A helical minibinder against a bacterial CBS domain-containing protein

A phenylalanine on a target helix, surrounded by leucines and isoleucines, was the landmark of this site on a bacterial CBS domain-containing protein. The starting design was a helical minibinder of 94 residues. All structures and effects on binding described here were inferred by computation, and none was observed experimentally.

Target sequence: MKIKDIMIRDVTGALASCKLADLIEILSRHKITGLPVVNNNQEVVGFISLHDIISAALPNYLEIINSDSILSEFIQLSKSLKEYSQHPAEEFMRKNIVTIDEDDNEVLAADLLIRNKIQRLPVLRDGKLVGIVTLTDICRVLMYEKK

Starting binder: GETLREALERLEESADSSRAELIRRFKEVLEVAEESGADEIEEMQDFIKEMLKRNKGNKRMREVLKALALLFAIFLAENGDSDAYIKALQIVIS

Computed backbone of the complex, before any changes:
Amino acid sequence: MKIKDIMIRDVTGALASCKLADLIEILSRHKITGLPVVNNNQEVVGFISLHDIISAALPNYLEIINSDSILSEFIQLSKSLKEYSQHPAEEFMRKNIVTIDEDDNEVLAADLLIRNKIQRLPVLRDGKLVGIVTLTDICRVLMYEKK
Amino acid sequence: GETLREALERLEESADSSRAELIRRFKEVLEVAEESGADEIEEMQDFIKEMLKRNKGNKRMREVLKALALLFAIFLAENGDSDAYIKALQIVIS
């Protein structure tokens, strides 16, 4: 079965210039934890997740938790995160991204999702974002066909 | 791994008396929610939002409240609750 027959076509990609504050709002509204980053031609140039945002602000949180000055350090981290929220997504995005072509099959999509531990796999046509596929979407289709 | 309650104890120990009192009240919300079977995540978020409203203009207390929201977000991320995690981050950056 081709991914174009399974994928969610109503997709949201963030522009590289999108502020993190606005990105977090998008993630909240759509109840997702990451999304592809696109240029003005709808070409995928990266992927950004909540983990990427936090990693920029909290590189060594375990050392901070064990610090004698934990409160002051956490206050500083929260200020840094607020400051970073005004910065563009491209500063924090991962450029080494996993995608799939709309003509690929569901077995490859499931393997990529599981092996790379990602929840949302961007689907491309000629390098442009045309959809998103999840394990839930693949599992739903497979369970229906087995009946 | 260190629990949220252990991290809150250390946070309280790091604070002066007024900030420590706020952290202690947050810990009490957790305890009451656990004992009553209430949604601990919702109760903690509601506490932080309410206290931010009550402390407009109190920079020191608002800094503590955002630090609590961030600590909470870290523990939510480790437990895989993405919706609560996002809501906690929105509090920090607001």

That landmark, the target's Phe74, met Ala67, Leu70, Leu71 and Ile74 from binder helix 4. Binder helix 5 ran across the adjoining hydrophobic surface, from the target's Leu27 and Leu50 to its Leu81, while helix 1 lay against the target's residues 65 to 71. Each round edited the incumbent, the best design up to that point, and was compared with it. Every edit refers to the binder.

Round 1. Arg10→Lys + Ala15→Val was predicted to impair binding severely. From helix 1, Arg10 had hydrogen-bonded to the backbone of the target's Ile65, Asn66 and Ser67. Lysine, with fewer donors, kept the last two bonds and gave up the packing against target Asn66 and Ile70. Val15, in a loop, pressed more firmly on target Leu71, but the binder's Ser14 and Gln90 each lost a hydrogen bond. Either edit could have been responsible, and neither was kept.

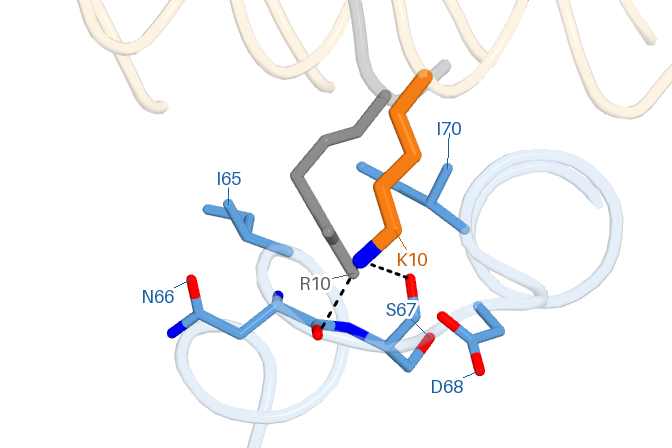
Arg10→Lys beside the target's Ile65, Asn66, Ser67 and Ile70, with the old side chain gray, the new one orange and target residues blue. Dashes in these pictures mark polar contacts in a single prediction; the text counts only contacts that most of the models share.

Round 2. With Ser82→Val + Val92→Phe, predicted affinity fell steeply. Both positions lay in helix 5, where Ser82 had only grazed the target's Thr33 and Val92 had fitted against its Ser78 and Leu81. An aromatic ring may have been too large for the valine's place, but the variant could not be positioned reliably, so there were no new contacts to inspect. The incumbent stood.

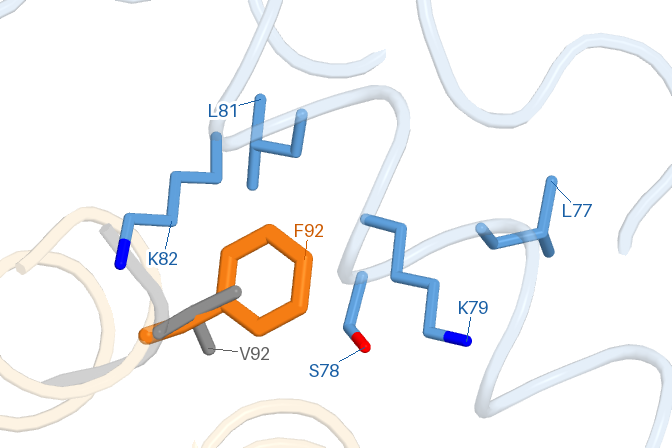
Val92→Phe, laid onto the earlier design's pose, near the target's Ser78, Leu81 and Lys82.

Round 3. Glu2→Arg + Val92→Pro + Ile93→Phe was expected to reduce affinity greatly and was dropped. Glu2 had been peripheral, whereas Ile93 had nestled among the target's Ala21, Ile24, Leu81, Lys82 and Ser85. No dependable complex emerged. Proline lacks the amide hydrogen a helix uses, so it may have frayed the end of helix 5, and phenylalanine may have crowded the pocket next door.

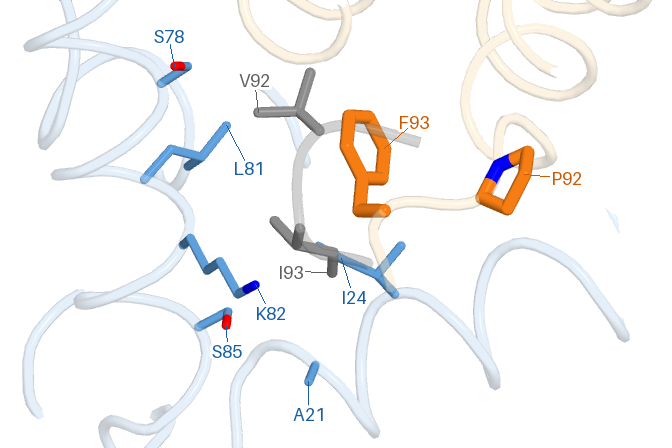
Ile93→Phe and Val92→Pro, laid onto the earlier design's pose, with the target's Ala21, Ile24, Ser78 and Leu81.

Round 4. Glu63→Asp + Ile86→Leu was predicted to improve binding, and this design became the incumbent. In helix 4, the shorter Asp63 kept the salt bridge to the target's Lys79 and the contact with its Ile75, though it no longer packed against the lysine. In helix 5, Leu86 met the same target residues as isoleucine had: Leu27, Ser28 and Leu50. Elsewhere, binder Ile74 lost target Leu58, and binder Leu89 lost target Ile54. The contacts did not explain the gain. Leucine's greater liking for a helix may have helped, though neither edit was tested alone.

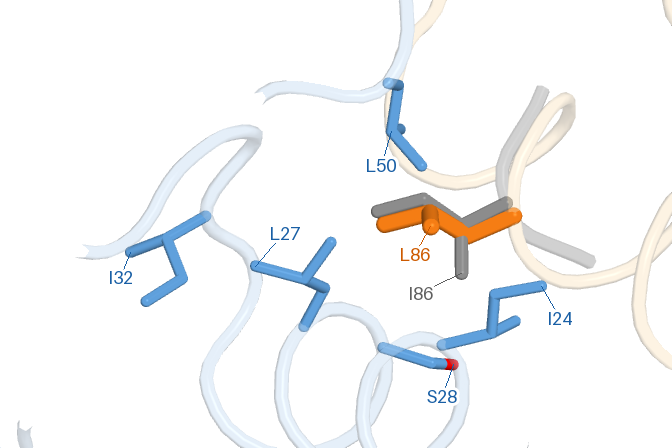
Ile86→Leu among the target's Leu27, Ser28, Ile32 and Leu50.

Round 5. Predicted affinity fell with Glu2→Asn + Asp63→Asn + Lys66→Glu. In helix 4, Glu66 replaced a like-charge encounter with the target's Lys82 by a salt bridge, but neutral Asn63 forfeited the bridge to target Lys79. The backbone of binder Ser94 also lost its hydrogen bond to Lys82, and Asn2 made no lasting contact. The new ion pair apparently did not pay for these losses, and the edits were discarded.

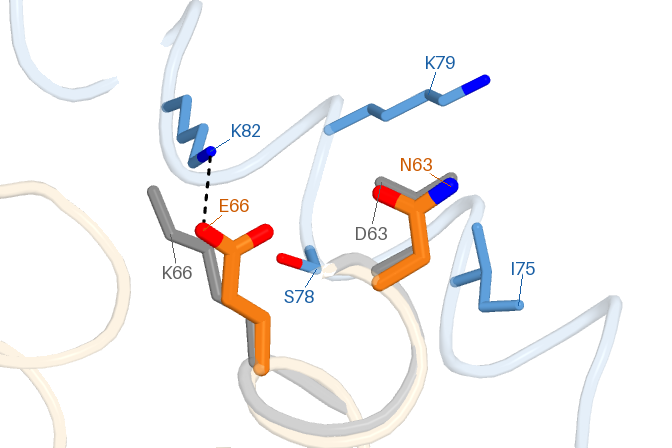
Asp63→Asn and Lys66→Glu facing the target's Ile75, Lys79 and Lys82.

Round 6. Arg62→Gln + Ser82→Asp was predicted to impair binding badly, so the incumbent remained. Arg62 in helix 4 had no persistent partner on the target and Ser82 merely brushed its Thr33, so the old contacts offered little explanation, and the new placement was uncertain. Both variants that enlarged binder Ser82 had now fared poorly, hinting at limited room there, although each carried a second edit.

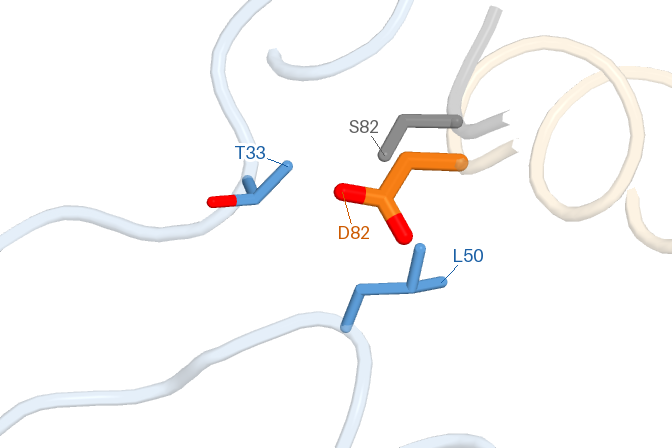
Ser82→Asp near the target's Thr33 and Leu50.

Round 7. Ile23→Asn + Asp83→Gln left predicted affinity essentially unchanged and was not adopted. In helix 2, Ile23 had scarcely reached the target's Leu71, whereas Asn23 hydrogen-bonded to the backbone of target Asp68, Ile70 and Leu71. Binder Phe26 joined the packing, and binder Lys27 paired with target Asp68. Against this, binder Arg10 lost its bonds to target Ile65 and Asn66, and Gln83 in helix 5 only rested against target Lys31, where aspartate had formed a salt bridge. Gains and losses seemed to cancel.

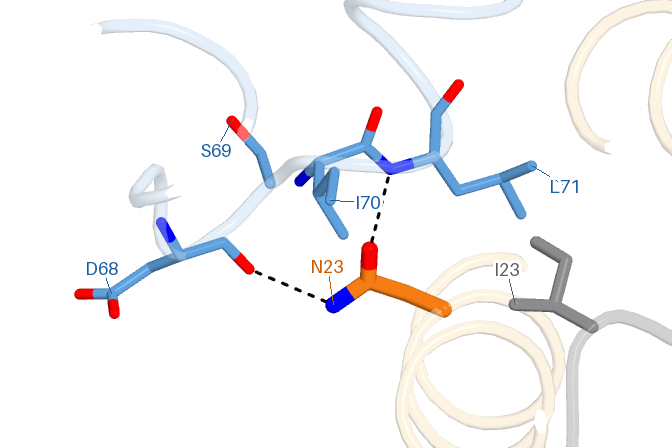
Ile23→Asn, with the old binder laid onto the new pose, beside the target's Asp68, Ser69, Ile70 and Leu71.

Round 8. A large drop in predicted affinity followed Val64→Gln + Leu70→Met + Ile74→Met, all in helix 4. Val64 had been marginal, but Leu70 had touched the target's Leu58, Phe74, Leu77 and Ser78, and Ile74 its Tyr61 and Phe74. The variant had no trustworthy placement and was set aside. Methionine is hydrophobic too, but its flexible, unbranched chain may have filled this central patch less well.

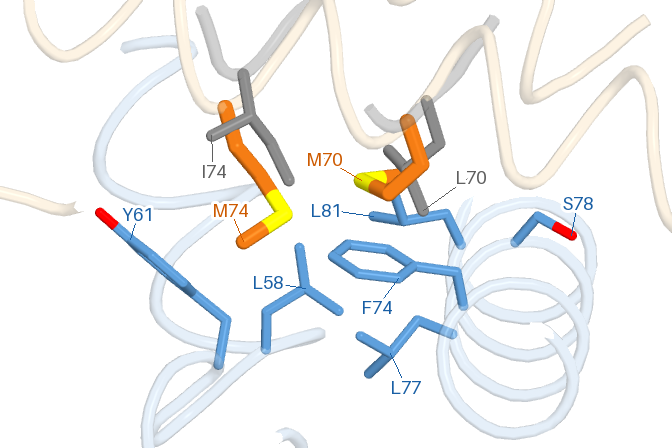
Leu70→Met and Ile74→Met with the target's Leu58, Tyr61, Phe74 and Leu77.

Round 9. Leu11→Met + Ala15→Arg + Ile93→Val was expected to reduce affinity sharply, and none of it went forward. Leu11 in helix 1 had covered the target's Ile70 and Leu71, with Ala15 at the edge of the same patch. Ile93 had sat against target Ala21, Ile24, Leu81 and Ser85. Putting a charge beside the first patch while removing a carbon from the second plausibly weakened both, but the modelled complex was too uncertain to show it.

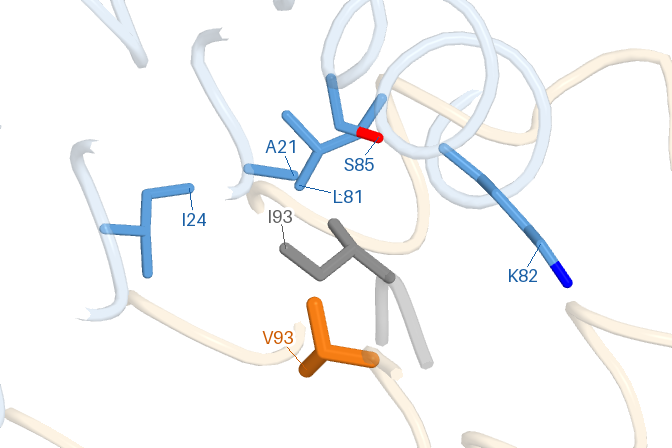
Ile93→Val, laid onto the earlier design's pose, among the target's Ala21, Ile24, Leu81 and Ser85.

Round 10. For Leu11→Val + Leu71→Glu, predicted affinity fell a long way, leaving the incumbent in place. Valine offered less reach toward the target's Ile70 and Leu71, while the binder's own Leu71, in helix 4, had lain against target Phe74. With no credible complex to examine, the likely explanation was the loss of two well-fitted leucines, compounded by the cost of placing a carboxylate against an aromatic face.

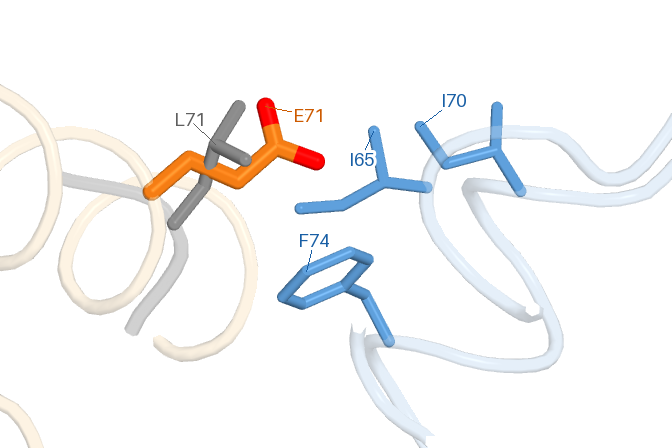
Leu71→Glu, laid onto the earlier design's pose, near the target's Ile65, Ile70 and Phe74.

Round 11. Arg10→Lys + Asp16→Asn + Ile74→Val was predicted to impair binding and was not retained. This time Lys10 only skimmed the target loop and made none of arginine's backbone hydrogen bonds. Binder position 16, in a loop, had no regular target contact before or after. Val74 still met target Tyr61 and Phe74, though with a smaller side chain, and binder Ile93 slipped off target Ile24. Thinner contact at several places may have added up.

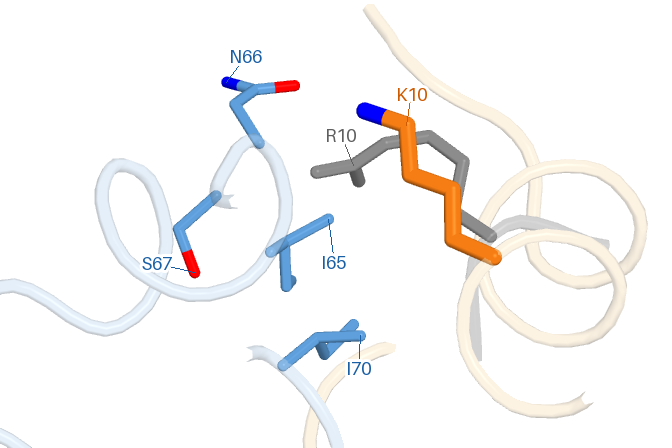
Arg10→Lys alongside the target's Ile65, Asn66, Ser67 and Ile70.

Round 12. Ile23→Leu + Leu70→Met + Leu86→Tyr was expected to reduce affinity drastically, and the incumbent held. Ile23 had contributed little contact, but the two leucines had anchored helices 4 and 5. Tyrosine may have been too bulky for the space by the target's Leu27, Ser28 and Leu50. As in round 8, a variant bearing Met70 could not be placed with confidence, which cast suspicion on that edit without isolating it.

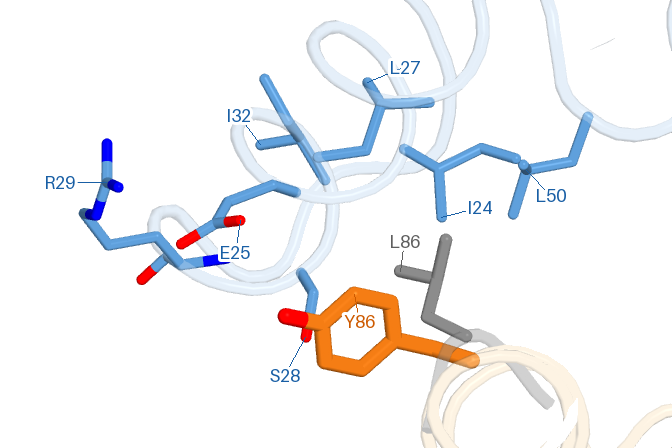
Leu86→Tyr, laid onto the earlier design's pose, against the target's Ile24, Leu27, Ser28 and Leu50.

Round 13. Predicted affinity fell after Tyr85→Gln + Ile93→Leu, both in helix 5. Gln85 kept tyrosine's contacts with the target's Leu50 and Ile54, but presented a polar amide to them. Leu93 stayed against target Leu81 and Ser85 and picked up Lys82, while losing Ala21 and Ile24. Isoleucine's branching seemed better suited to spanning both walls of that pocket, although the glutamine could also have contributed. Both edits were left behind.

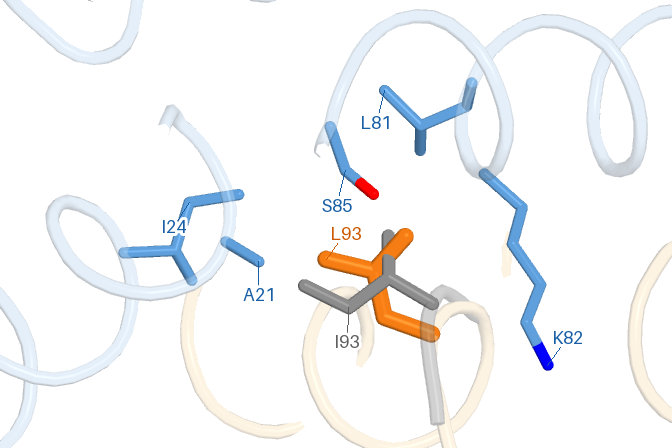
Ile93→Leu between the target's Ala21 and Ile24 and its Leu81, Lys82 and Ser85.

Round 14. Leu71→Met + Asp83→Tyr was predicted to impair binding heavily and was discarded. The pair replaced a leucine lying against the target's Phe74 and removed the charge that had paired with its Lys31. No reliable pose was found. Since round 7 had lost that salt bridge without net harm, albeit with gains elsewhere, tyrosine's bulk or the altered fit against Phe74 may have mattered more.

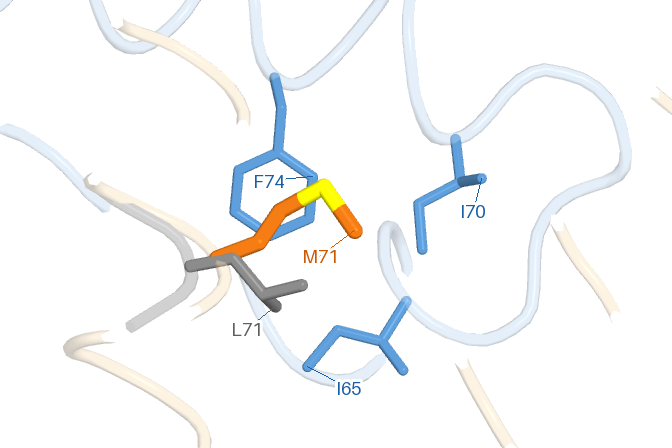
Leu71→Met near the target's Ile65, Ile70 and Phe74.

Round 15. Ser14→Asn + Ile74→Leu + Asp83→Gln brought a steep fall in predicted affinity. Asn14 in helix 1 lost serine's hydrogen bond to the backbone of the target's Leu71, and Gln83 again gave up the bridge to target Lys31. Leu74 met only the partners isoleucine had, target Tyr61 and Phe74, and binder Ile93 lost target Ile24. The two polar links were the likelier cost, with no new packing to offset them. The incumbent was unchanged.

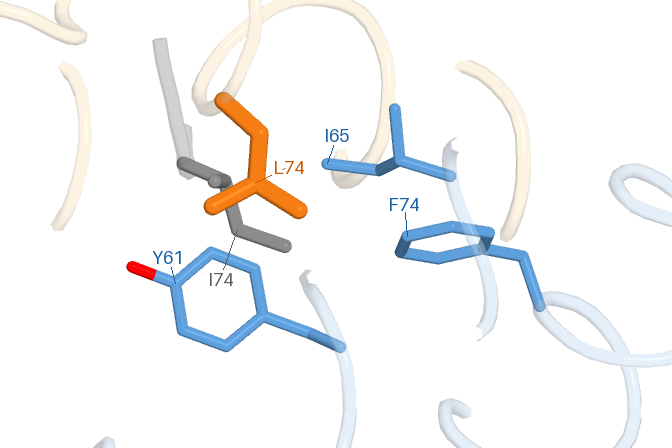
Ile74→Leu beside the target's Tyr61, Ile65 and Phe74.

Round 16. Arg10→Lys + Ile74→Leu + Tyr85→Ser was expected to enhance affinity greatly, and it replaced the incumbent. Leu74 now reached the target's Ile54 and Leu58 as well as Tyr61 and Phe74, while Ser85 withdrew almost entirely from target Leu50 and Ile54. Lys10 exchanged arginine's backbone bonds for a hydrogen bond to target Asn66 and contact with Ile70, and binder Ile93 again lost target Ile24. Removing the tyrosine ring may have let helix 4 settle closer, which would explain why Leu74 had gained nothing in round 15. That remained an inference, and the credit belonged to the combination.

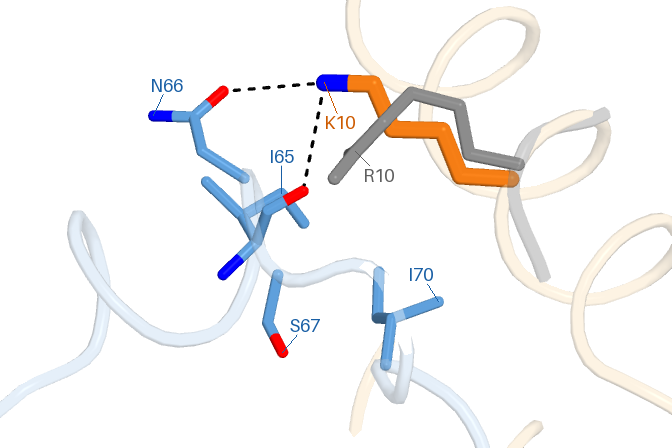
Arg10→Lys next to the target's Ile65, Asn66, Ser67 and Ile70.

The best design came from round 16 and carried Arg10→Lys + Glu63→Asp + Ile74→Leu + Tyr85→Ser + Ile86→Leu. Its interface was modelled with confidence, and its predicted affinity was far above that of the start.

Final binder: GETLREALEKLEESADSSRAELIRRFKEVLEVAEESGADEIEEMQDFIKEMLKRNKGNKRMRDVLKALALLFALFLAENGDSDASLKALQIVIS

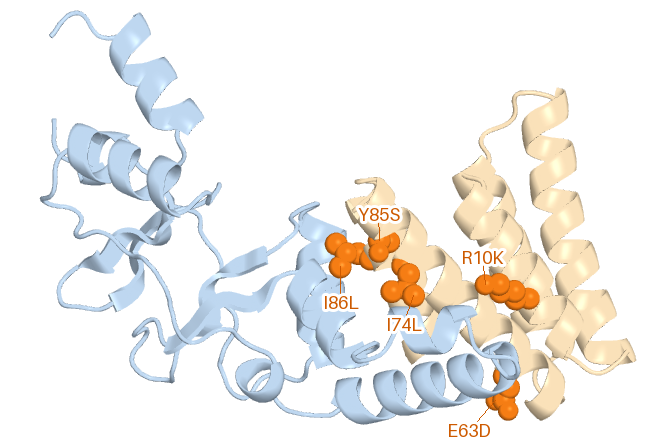
The whole final complex, with the target pale blue, the binder pale orange and side chains that differ from the start as orange spheres.

The predictions favored branched aliphatic side chains across this target's hydrophobic surface. At the center, that meant leucines at binder positions 70, 71 and 74 around the target's Phe74, with Leu74 accompanied by a small serine at binder position 85. On the flanks, it meant binder Leu11 over target Ile70 and Leu71, Leu86 against target Leu27 and Leu50, and Val92 and Ile93 beside target Leu81. At the rim, the favored design had acids at binder positions 63 and 83 for target Lys79 and Lys31, Ser14 bonded to the target backbone, and a basic donor at position 10, where lysine's value depended on its companions.

The predictions disfavored variants with aromatics at binder positions 83, 86, 92 or 93, methionine at 11, 70, 71 or 74, a charge at 71, proline at 92, or anything larger than serine at 82. Each of these came with other edits, so they are cautions rather than individual verdicts. Overall, the models favored a snug aliphatic fit with its polar rim intact over added bulk.